The binder covers a stretch of β-sheet on the coat protein of a Fiersviridae phage, along with neighbouring loops and a short helical segment. Small and nonpolar side chains lie there among lysines and arginines.

Target sequence: MATIADITVKKADGTTSVVWAALNGAAANSPAQWRNTSATGSMGQQPLFSLSGKWNAKSDVRRLDGKITYPSVYTETTTSLTKVRSAPALTFSIAVPQDIATADLNEFAAQATNLLASALIQSSIKSGFAPT

The starting design is a helical minibinder of 94 residues: MKEELRKYLKGSENPSDPIVAMANSMSFLEENMPGISEKAYLRIENRLTDFAFEIQDEDLSEDETIDLFVDALDEAVEDILEEEEKEKKKKHHH

Predicted starting complex, target first:
Amino acid sequence: MATIADITVKKADGTTSVVWAALNGAAANSPAQWRNTSATGSMGQQPLFSLSGKWNAKSDVRRLDGKITYPSVYTETTTSLTKVRSAPALTFSIAVPQDIATADLNEFAAQATNLLASALIQSSIKSGFAPT
Amino acid sequence: MKEELRKYLKGSENPSDPIVAMANSMSFLEENMPGISEKAYLRIENRLTDFAFEIQDEDLSEDETIDLFVDALDEAVEDILEEEEKEKKKKHHH
Repeated sequence: MATIADITVKKADGTTSVVWAALNGAAANSPAQWRNTSATGSMGQQPLFSLSGKWNAKSDVRRLDGKITYPSVYTETTTSLTKVRSAPALTFSIAVPQDIATADLNEFAAQATNLLASALIQSSIKSGFAPT
Repeated sequence: MKEELRKYLKGSENPSDPIVAMANSMSFLEENMPGISEKAYLRIENRLTDFAFEIQDEDLSEDETIDLFVDALDEAVEDILEEEEKEKKKKHHH
């Protein structure tokens, strides 16, 4: 069981790093949370990543649910206030049966995350269309 | 607070988008309750985030979305501040 830490990723240019700062570790009734605090705006206007795990009713499958929001801000000319114009969002749910072999779980974790990070899938996110 | 939030959300761009409404509601809370604890803020944010994702695919009007988030923020603030008071009383007794 890992302790929460900051997560560093590359920006779209593939070279510049950005940190998603750890806010809270997971607890019984709250998710682990990270925020990109270098983004423009107040806390509510900054990108947020939350992650929580729970057992199914039979306690034979562990579910890991994640949510990401990425607000895009603007300055309202009449008030000079910064507000959110739009926000892409991602949600995922990962179900891990307790009886999965360790080697298979290791490959699942690696390959699932690598697929989402692939250039083809990133292009689908930007276009809004699955490949044809 | 409700009427002020309603005006804040109505004046924003894309107020019918639940993710946008959630983020702007949290920004409003930050400005209008600056004494709120970070722990309470994060609990409220998580609750509103869960709500926004739950209704994300509904075809809601601007007024429907705004009304939902005015009520959701008010309820979340009330519930979370009440929970904090209970936690403080427990710690005091121990």

Every structure and effect here comes from a computer model's assessment of the interface, not from measurement. Each candidate is built on, and compared with, the best design so far, called the incumbent.

## Candidate 1

Q: Do Y8H, I19V and E45S undermine what the incumbent already does well?

A: Yes, predicted binding falls sharply. In the incumbent, Tyr8 rests against target Lys83, Ile19 against target Thr69, Ala87 and Ala89, and Glu45 forms a salt bridge with target Arg35. All three side chains shrink, but no reliable complex emerges to show which loss matters.

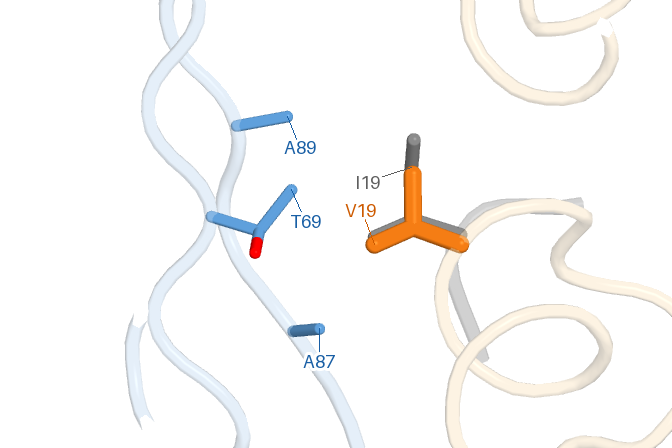
I19V beside target Thr69, Ala87 and Ala89, with the old side chain gray, the new one orange and target residues blue. These views use one predicted model apiece and draw its polar contacts as dashes; only those that persist from model to model count as bonds in the text.

## Candidate 2

Q: Should G11E, M22A and F53L go into affinity maturation?

A: No, they are predicted to weaken binding greatly. Binder Glu11 brings negative charge near target Glu76, and Ala22 gives up a marginal contact. Leu53 keeps target Lys67 and Thr91 but loses Thr69, Ala89 and Leu90. Repulsion and thinner packing may both contribute.

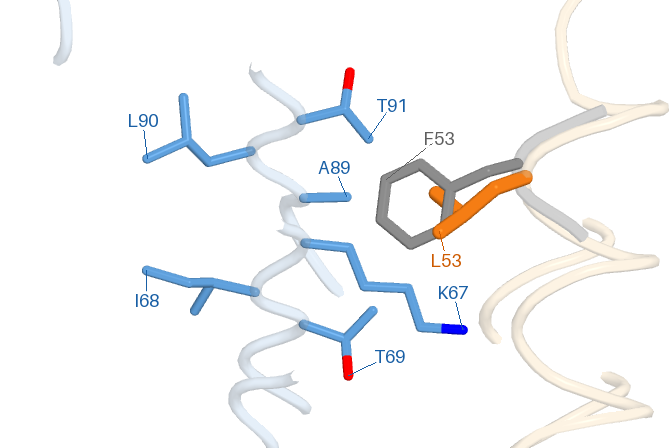
F53L beside target Lys67, Thr69, Ala89, Leu90 and Thr91.

## Candidate 3

Q: Do E13R, V20A and E45M hurt or help binding?

A: They hurt badly in the model. The binder's salt bridges to target Arg85 and Arg35 disappear, and its new Arg13 sits near the like-charged Arg85. Ala20 keeps only target Ser86. Poorer charge matching is a plausible contributor.

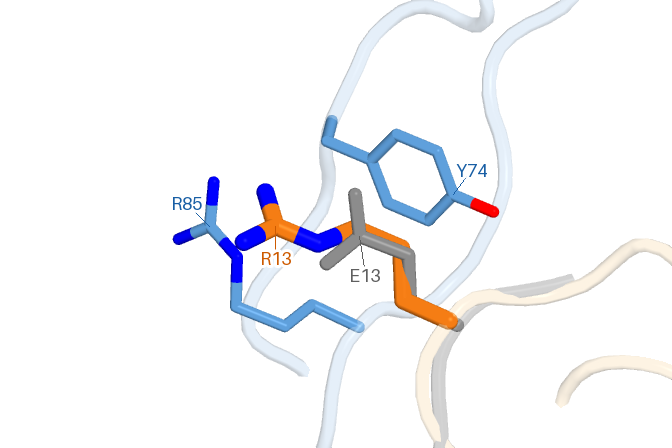
E13R beside target Tyr74 and Arg85.

## Candidate 4

Q: May I ask whether E13P, E45K and D50G are bad news for binding?

A: Yes, the prediction is very bad news. They remove the binder's acidic partners for target Arg85, Arg35 and Lys67, respectively. That combined loss may be responsible, though the binder's placement is too uncertain to tell.

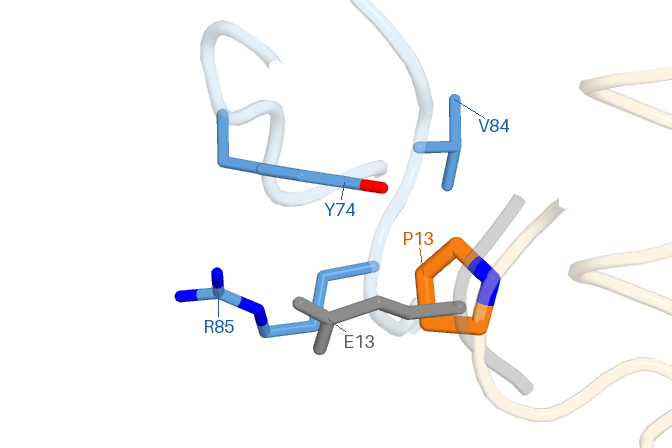
E13P beside target Tyr74, Val84 and Arg85.

## Candidate 5

Q: What happens when the binder carries V20Q, E30L and T49I?

A: Predicted binding deteriorates severely, with no dependable docking. Glutamine puts a polar group where binder Val20 meets target Val84, Arg85 and Ser86. Leucine cannot reproduce Glu30's hydrogen bonds to target Ser42 and the Met43 and Gly44 backbone. Binder Thr49 has little contact to lose.

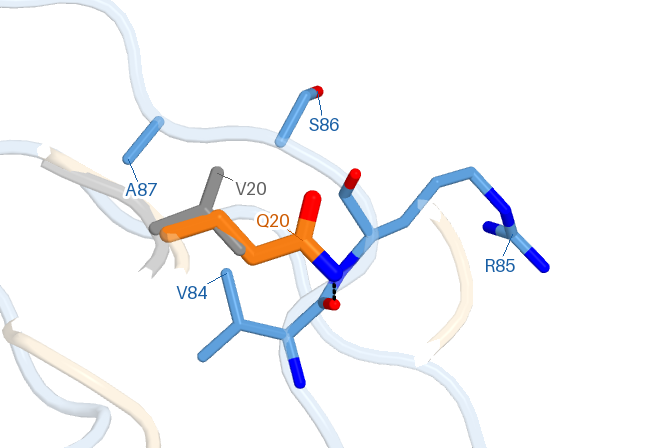
V20Q beside target Val84, Arg85 and Ser86.

## Candidate 6

Q: Is the S12N, M22A and L42D variant a weaker or stronger partner?

A: Much weaker, by prediction, and its position is unresolved. Binder Ser12 and Met22 only graze the target, whereas Leu42 lies against target Leu23 and Gln33. A charge may be unwelcome on that partly nonpolar patch.

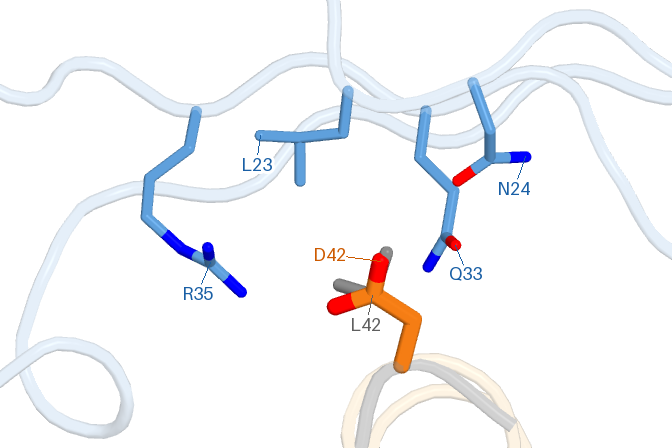
L42D beside target Leu23, Gln33 and Arg35.

## Candidate 7

Q: Do E13L, N24H and E45K undermine the incumbent's hold?

A: Yes, its predicted hold weakens drastically. The substitutions remove the acids facing target Arg85 and Arg35, and the asparagine bonded to target Val84's backbone. Binder Lys45 might also repel Arg35, but there is no trustworthy structure to check.

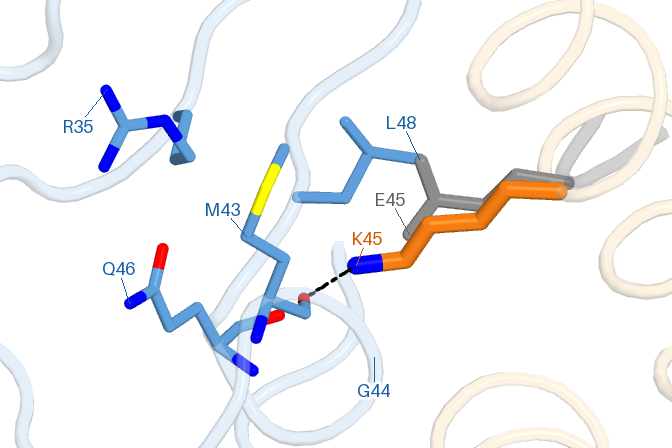
E45K beside target Arg35 and Leu48.

## Candidate 8

Q: Should I19K, E30D and F53W go forward?

A: No, they are expected to weaken binding. Binder Lys19 keeps only target Ala89, and the shorter Asp30 loses hydrogen bonds to target Ser42 and Gly44. Trp53 preserves most of phenylalanine's packing, which may limit the damage.

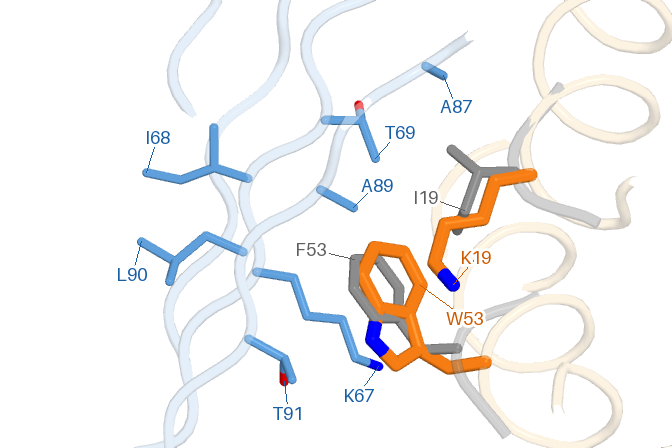
F53W and I19K beside target Lys67, Thr69, Ala89 and Thr91.

## Candidate 9

Q: Do N14L, E30H and F53P hurt or help?

A: They hurt predicted binding greatly, leaving no convincing complex. Leucine cannot make binder Asn14's hydrogen bond to target Arg85's backbone, and histidine replaces the acid bonded around target Ser42. Proline removes the binder's Phe53 ring and may distort its third helix.

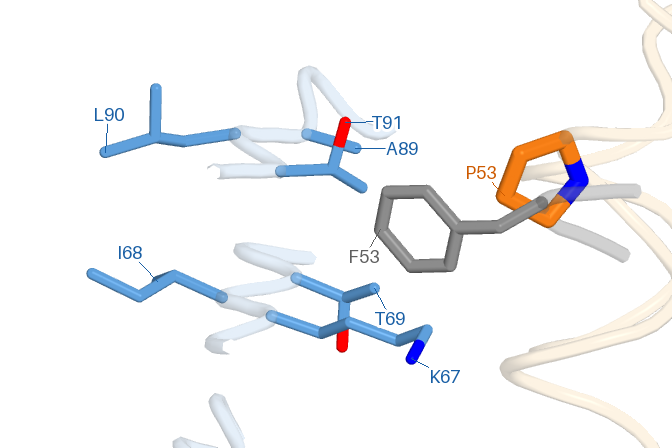
F53P beside target Lys67, Thr69, Ala89 and Thr91.

## Candidate 10

Q: Might I19D, A23M and L42W be bad news?

A: Yes, computed binding is far poorer. Binder Asp19 puts charge where isoleucine meets target Ala87 and Ala89, while Met23 and Trp42 add bulk at sites facing target Val84 and Leu23. Without a settled arrangement, the cause stays open.

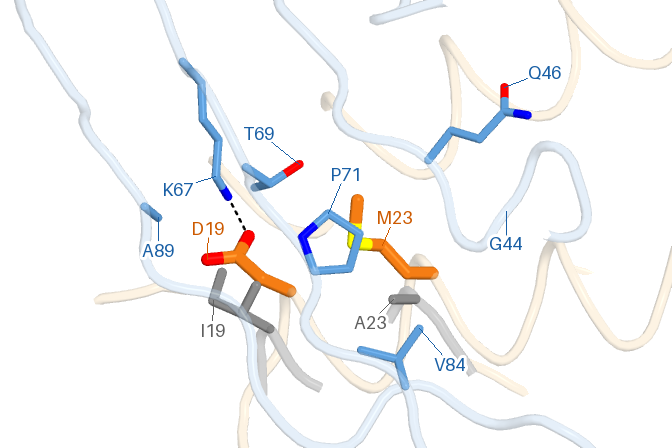
A23M and I19D beside target Thr69, Pro71, Val84 and Ala89.

## Candidate 11

Q: What happens to binding with V20Y, A23N and F53M?

A: It is predicted to deteriorate steeply. Two binder residues against target Val84 become larger and more polar, and the ring over target Ala89 becomes a flexible chain. Packing may suffer, although the binder cannot be placed reliably.

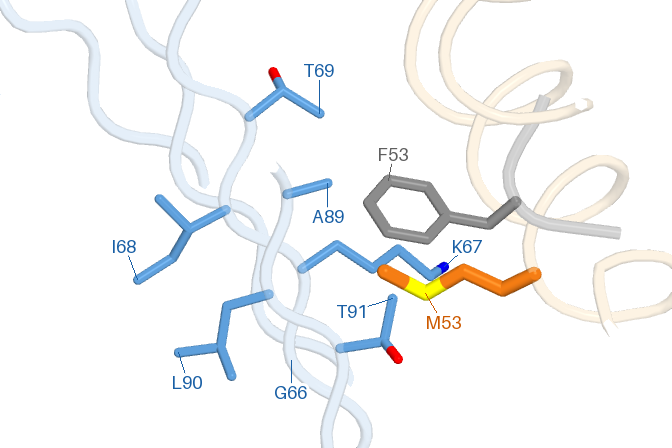
F53M beside target Lys67, Thr69, Ala89 and Thr91.

## Candidate 12

Q: Is the M22V, A23S and F53M variant weaker or stronger?

A: Far weaker in the model, so the starting design remains the incumbent. Binder Ser23 gains a hydrogen bond to target Gly44's backbone, but Val22 makes no lasting contact and Met53 loses target Thr69, Ala89 and Leu90. Binder Tyr8 also leaves target Lys83. The gains apparently cannot offset these losses.

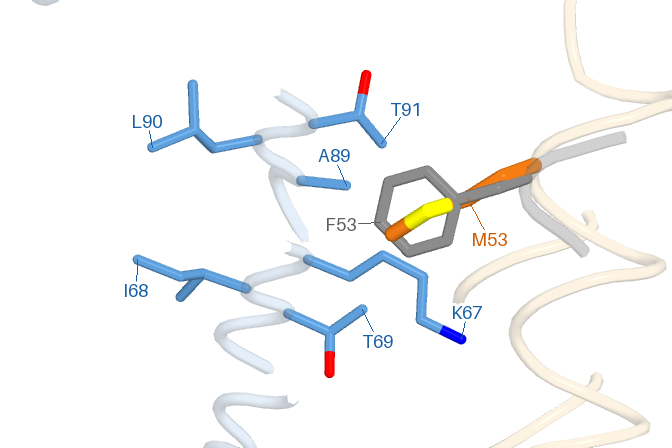
F53M with target Lys67, Thr69, Ala89, Leu90 and Thr91.

## Candidate 13

Q: Do A23Y, S27T and Y41F undermine what the incumbent does well?

A: No, they build on it with a large predicted gain, and this becomes the incumbent. Where alanine reaches only target Val84, Tyr23 on the binder's second helix also meets target Gln45, Gln46, Leu48, Thr69, Pro71 and Ala87, hydrogen bonding to Thr69 and the Gln46 backbone.

Binder Thr27 stays against target Gln45, and Phe41 against target Met43 and Gly44, each without its predecessor's hydrogen bond. Tyr23 seems to fill unused space, though its effect is not isolated.

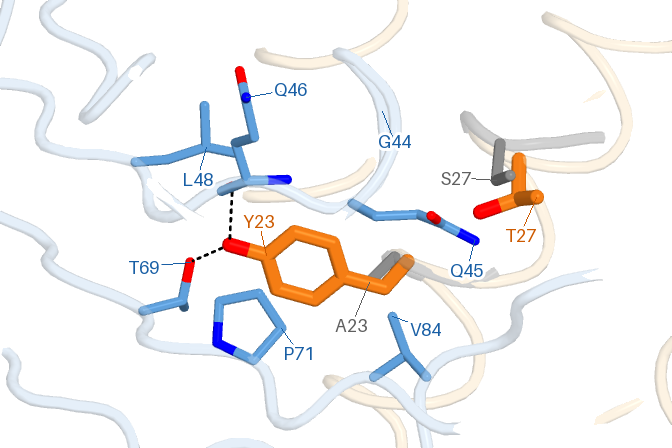
A23Y and S27T beside target Gln45, Gln46, Thr69, Pro71 and Val84.

## Candidate 14

Q: Should E13L, Y23Q and L42Q enter affinity maturation?

A: No, predicted binding drops heavily. Binder Gln23 still bonds to target Thr69 and touches Pro71 and Val84, but loses tyrosine's other contacts. Leu13 forfeits the salt bridge to target Arg85, while Gln42 stays on target Leu23. A hydrogen bond seems a poor replacement for the whole ring.

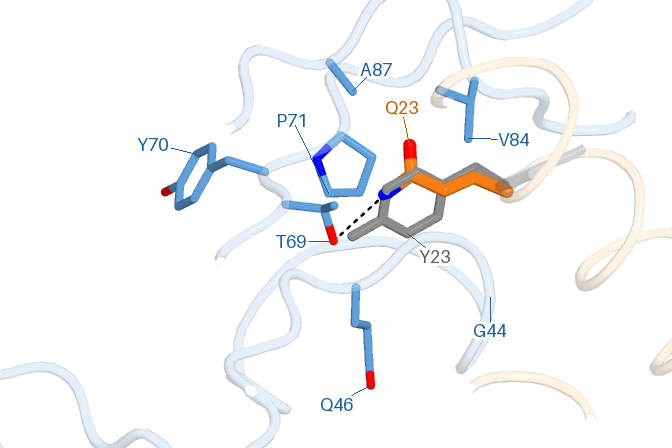
Y23Q beside target Gln46, Thr69, Pro71 and Val84.

## Candidate 15

Q: Do E13P, E38D and T49Y hurt or help?

A: They help predicted binding, and all three join the incumbent. Where threonine merely brushes target Leu48, Tyr49 on the binder's third helix lies across target Leu48, Ser50, Lys67 and Thr69. It hydrogen bonds to the Leu48, Lys67 and Thr69 backbones and to Thr69's side chain.

Binder Asp38 remains peripheral, and Pro13 rests on target Tyr74 and Arg85 without glutamate's salt bridge or backbone hydrogen bond. The new tyrosine plausibly outweighs those losses.

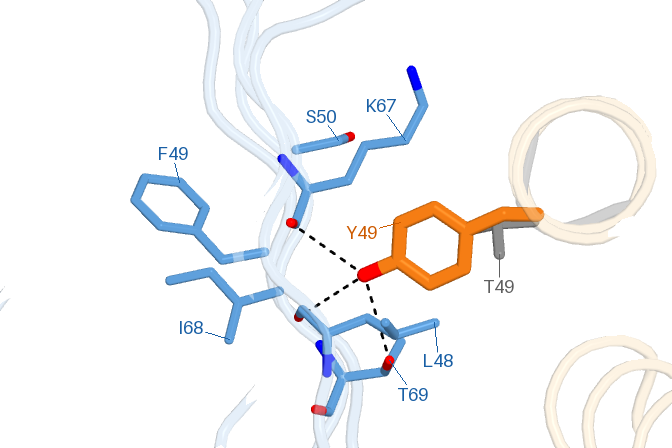
T49Y beside target Leu48, Ser50, Lys67 and Thr69.

## Candidate 16

Q: May I ask whether I19A, N24H and E30Q are bad news?

A: Yes, modelled binding declines. Binder Ala19 scarcely reaches the sheet, and His24 loses the hydrogen bond to target Val84's backbone. Gln30 still bonds to target Ser42 and Gly44 but loses Met43. Any of these could contribute.

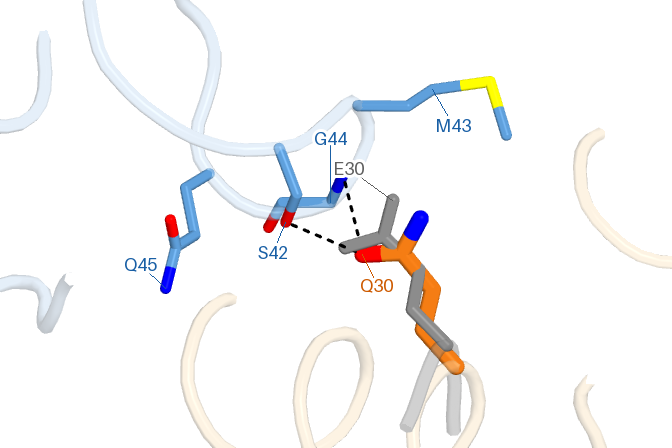
E30Q beside target Ser42, Met43 and Gly44.

## Candidate 17

Q: What happens when the binder carries S12Y, N46H and Y49Q?

A: Binding is expected to deteriorate greatly. Binder Gln49 trades tyrosine's entire network for a hydrogen bond to target Ser50, probably the main cost. His46 keeps target Pro31 but loses Gln33, and Tyr12 settles against target Lys83 as binder Tyr8 leaves it.

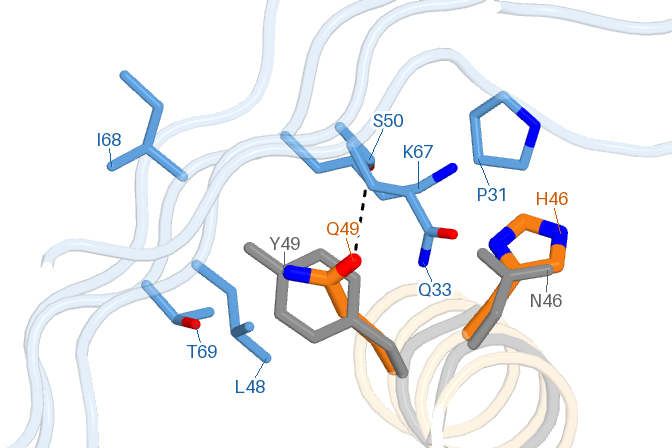
Y49Q and N46H beside target Pro31, Gln33, Leu48, Ser50 and Thr69.

## Candidate 18

Q: Is the Y8F, E30D and F53G variant a weaker or stronger partner?

A: Weaker, the prediction suggests. Binder Phe8 adds contact with target Leu81, but Asp30 loses the hydrogen bonds to target Ser42, Met43 and Gly44, and Gly53 has no side chain to cover the sheet. Lost reach at both sites is a likely explanation.

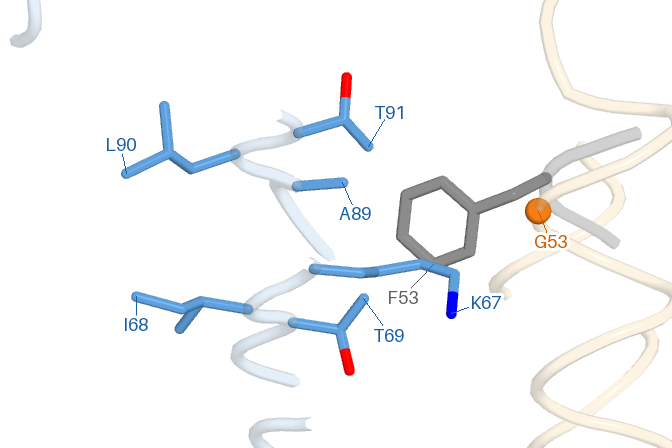
F53G beside target Lys67, Thr69, Ala89 and Thr91.

## Candidate 19

Q: Do V20F, E45A and Y49F undermine the incumbent?

A: Yes, predicted binding is far weaker, and the incumbent stays. Binder Phe20 meets the same residues as valine, while Ala45 loses the salt bridge to target Arg35 and contact with Leu48. Binder Phe49 keeps the ring's packing but none of its hydrogen bonds. The missing hydroxyl and acid may both matter, but cannot be separated here.

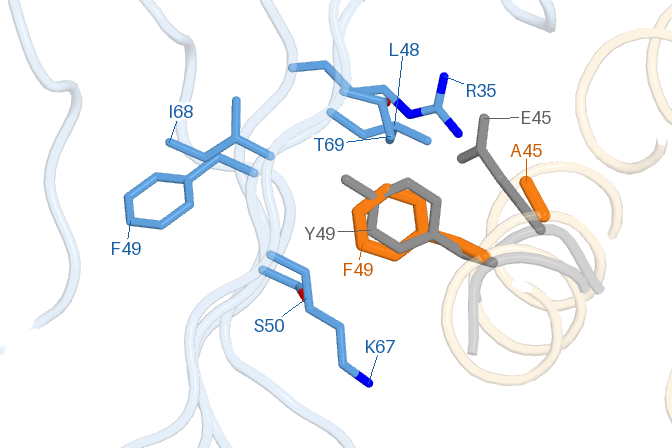
Y49F and E45A beside target Arg35, Leu48, Lys67 and Thr69.

## What the target wants

The best design is candidate 15, which carries E13P, A23Y, S27T, E38D, Y41F and T49Y. Its interface is confidently modelled, and it is predicted to bind far better than the start.

Final sequence: MKEELRKYLKGSPNPSDPIVAMYNSMTFLEENMPGISDKAFLRIENRLYDFAFEIQDEDLSEDETIDLFVDALDEAVEDILEEEEKEKKKKHHH

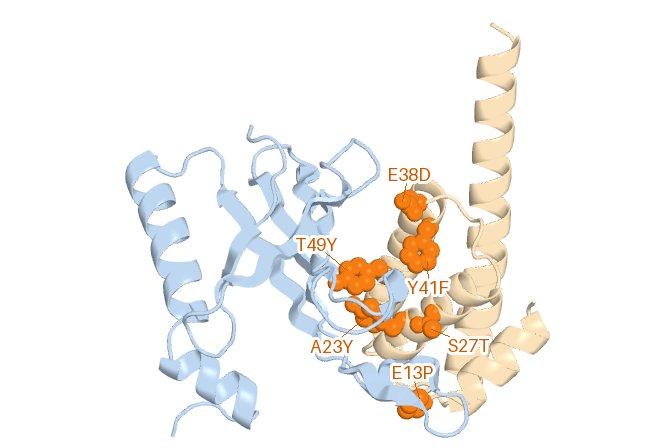
The final complex, with the target pale blue, the binder pale orange and side chains that differ from the start as orange spheres.

The predictions favor tyrosines at binder positions 23 and 49, where each can lay a ring against target Leu48 and Thr69 and hydrogen bond to exposed backbone. Around them, they favor nonpolar packing: Phe53 over target Lys67, Thr69, Ala89 and Thr91, Ile19 beside target Ala89, Val20 along target Val84 to Ser86, and Leu42 on target Leu23.

The favored polar partners are binder Glu45 for target Arg35, Asp50 for target Lys67, and Glu30 for target Ser42 to Gly44, where aspartate seems too short. Binder Asn14 and Asn24 engage the backbone of target Arg85 and Val84. The salt bridge from binder position 13 appears dispensable, at least alongside both tyrosines.

Because the substitutions come in groups, these individual preferences are inferences. Taken together, the predictions argue against shrinking the aromatic anchors, putting charge on nonpolar patches, and facing the target's arginines with positive side chains.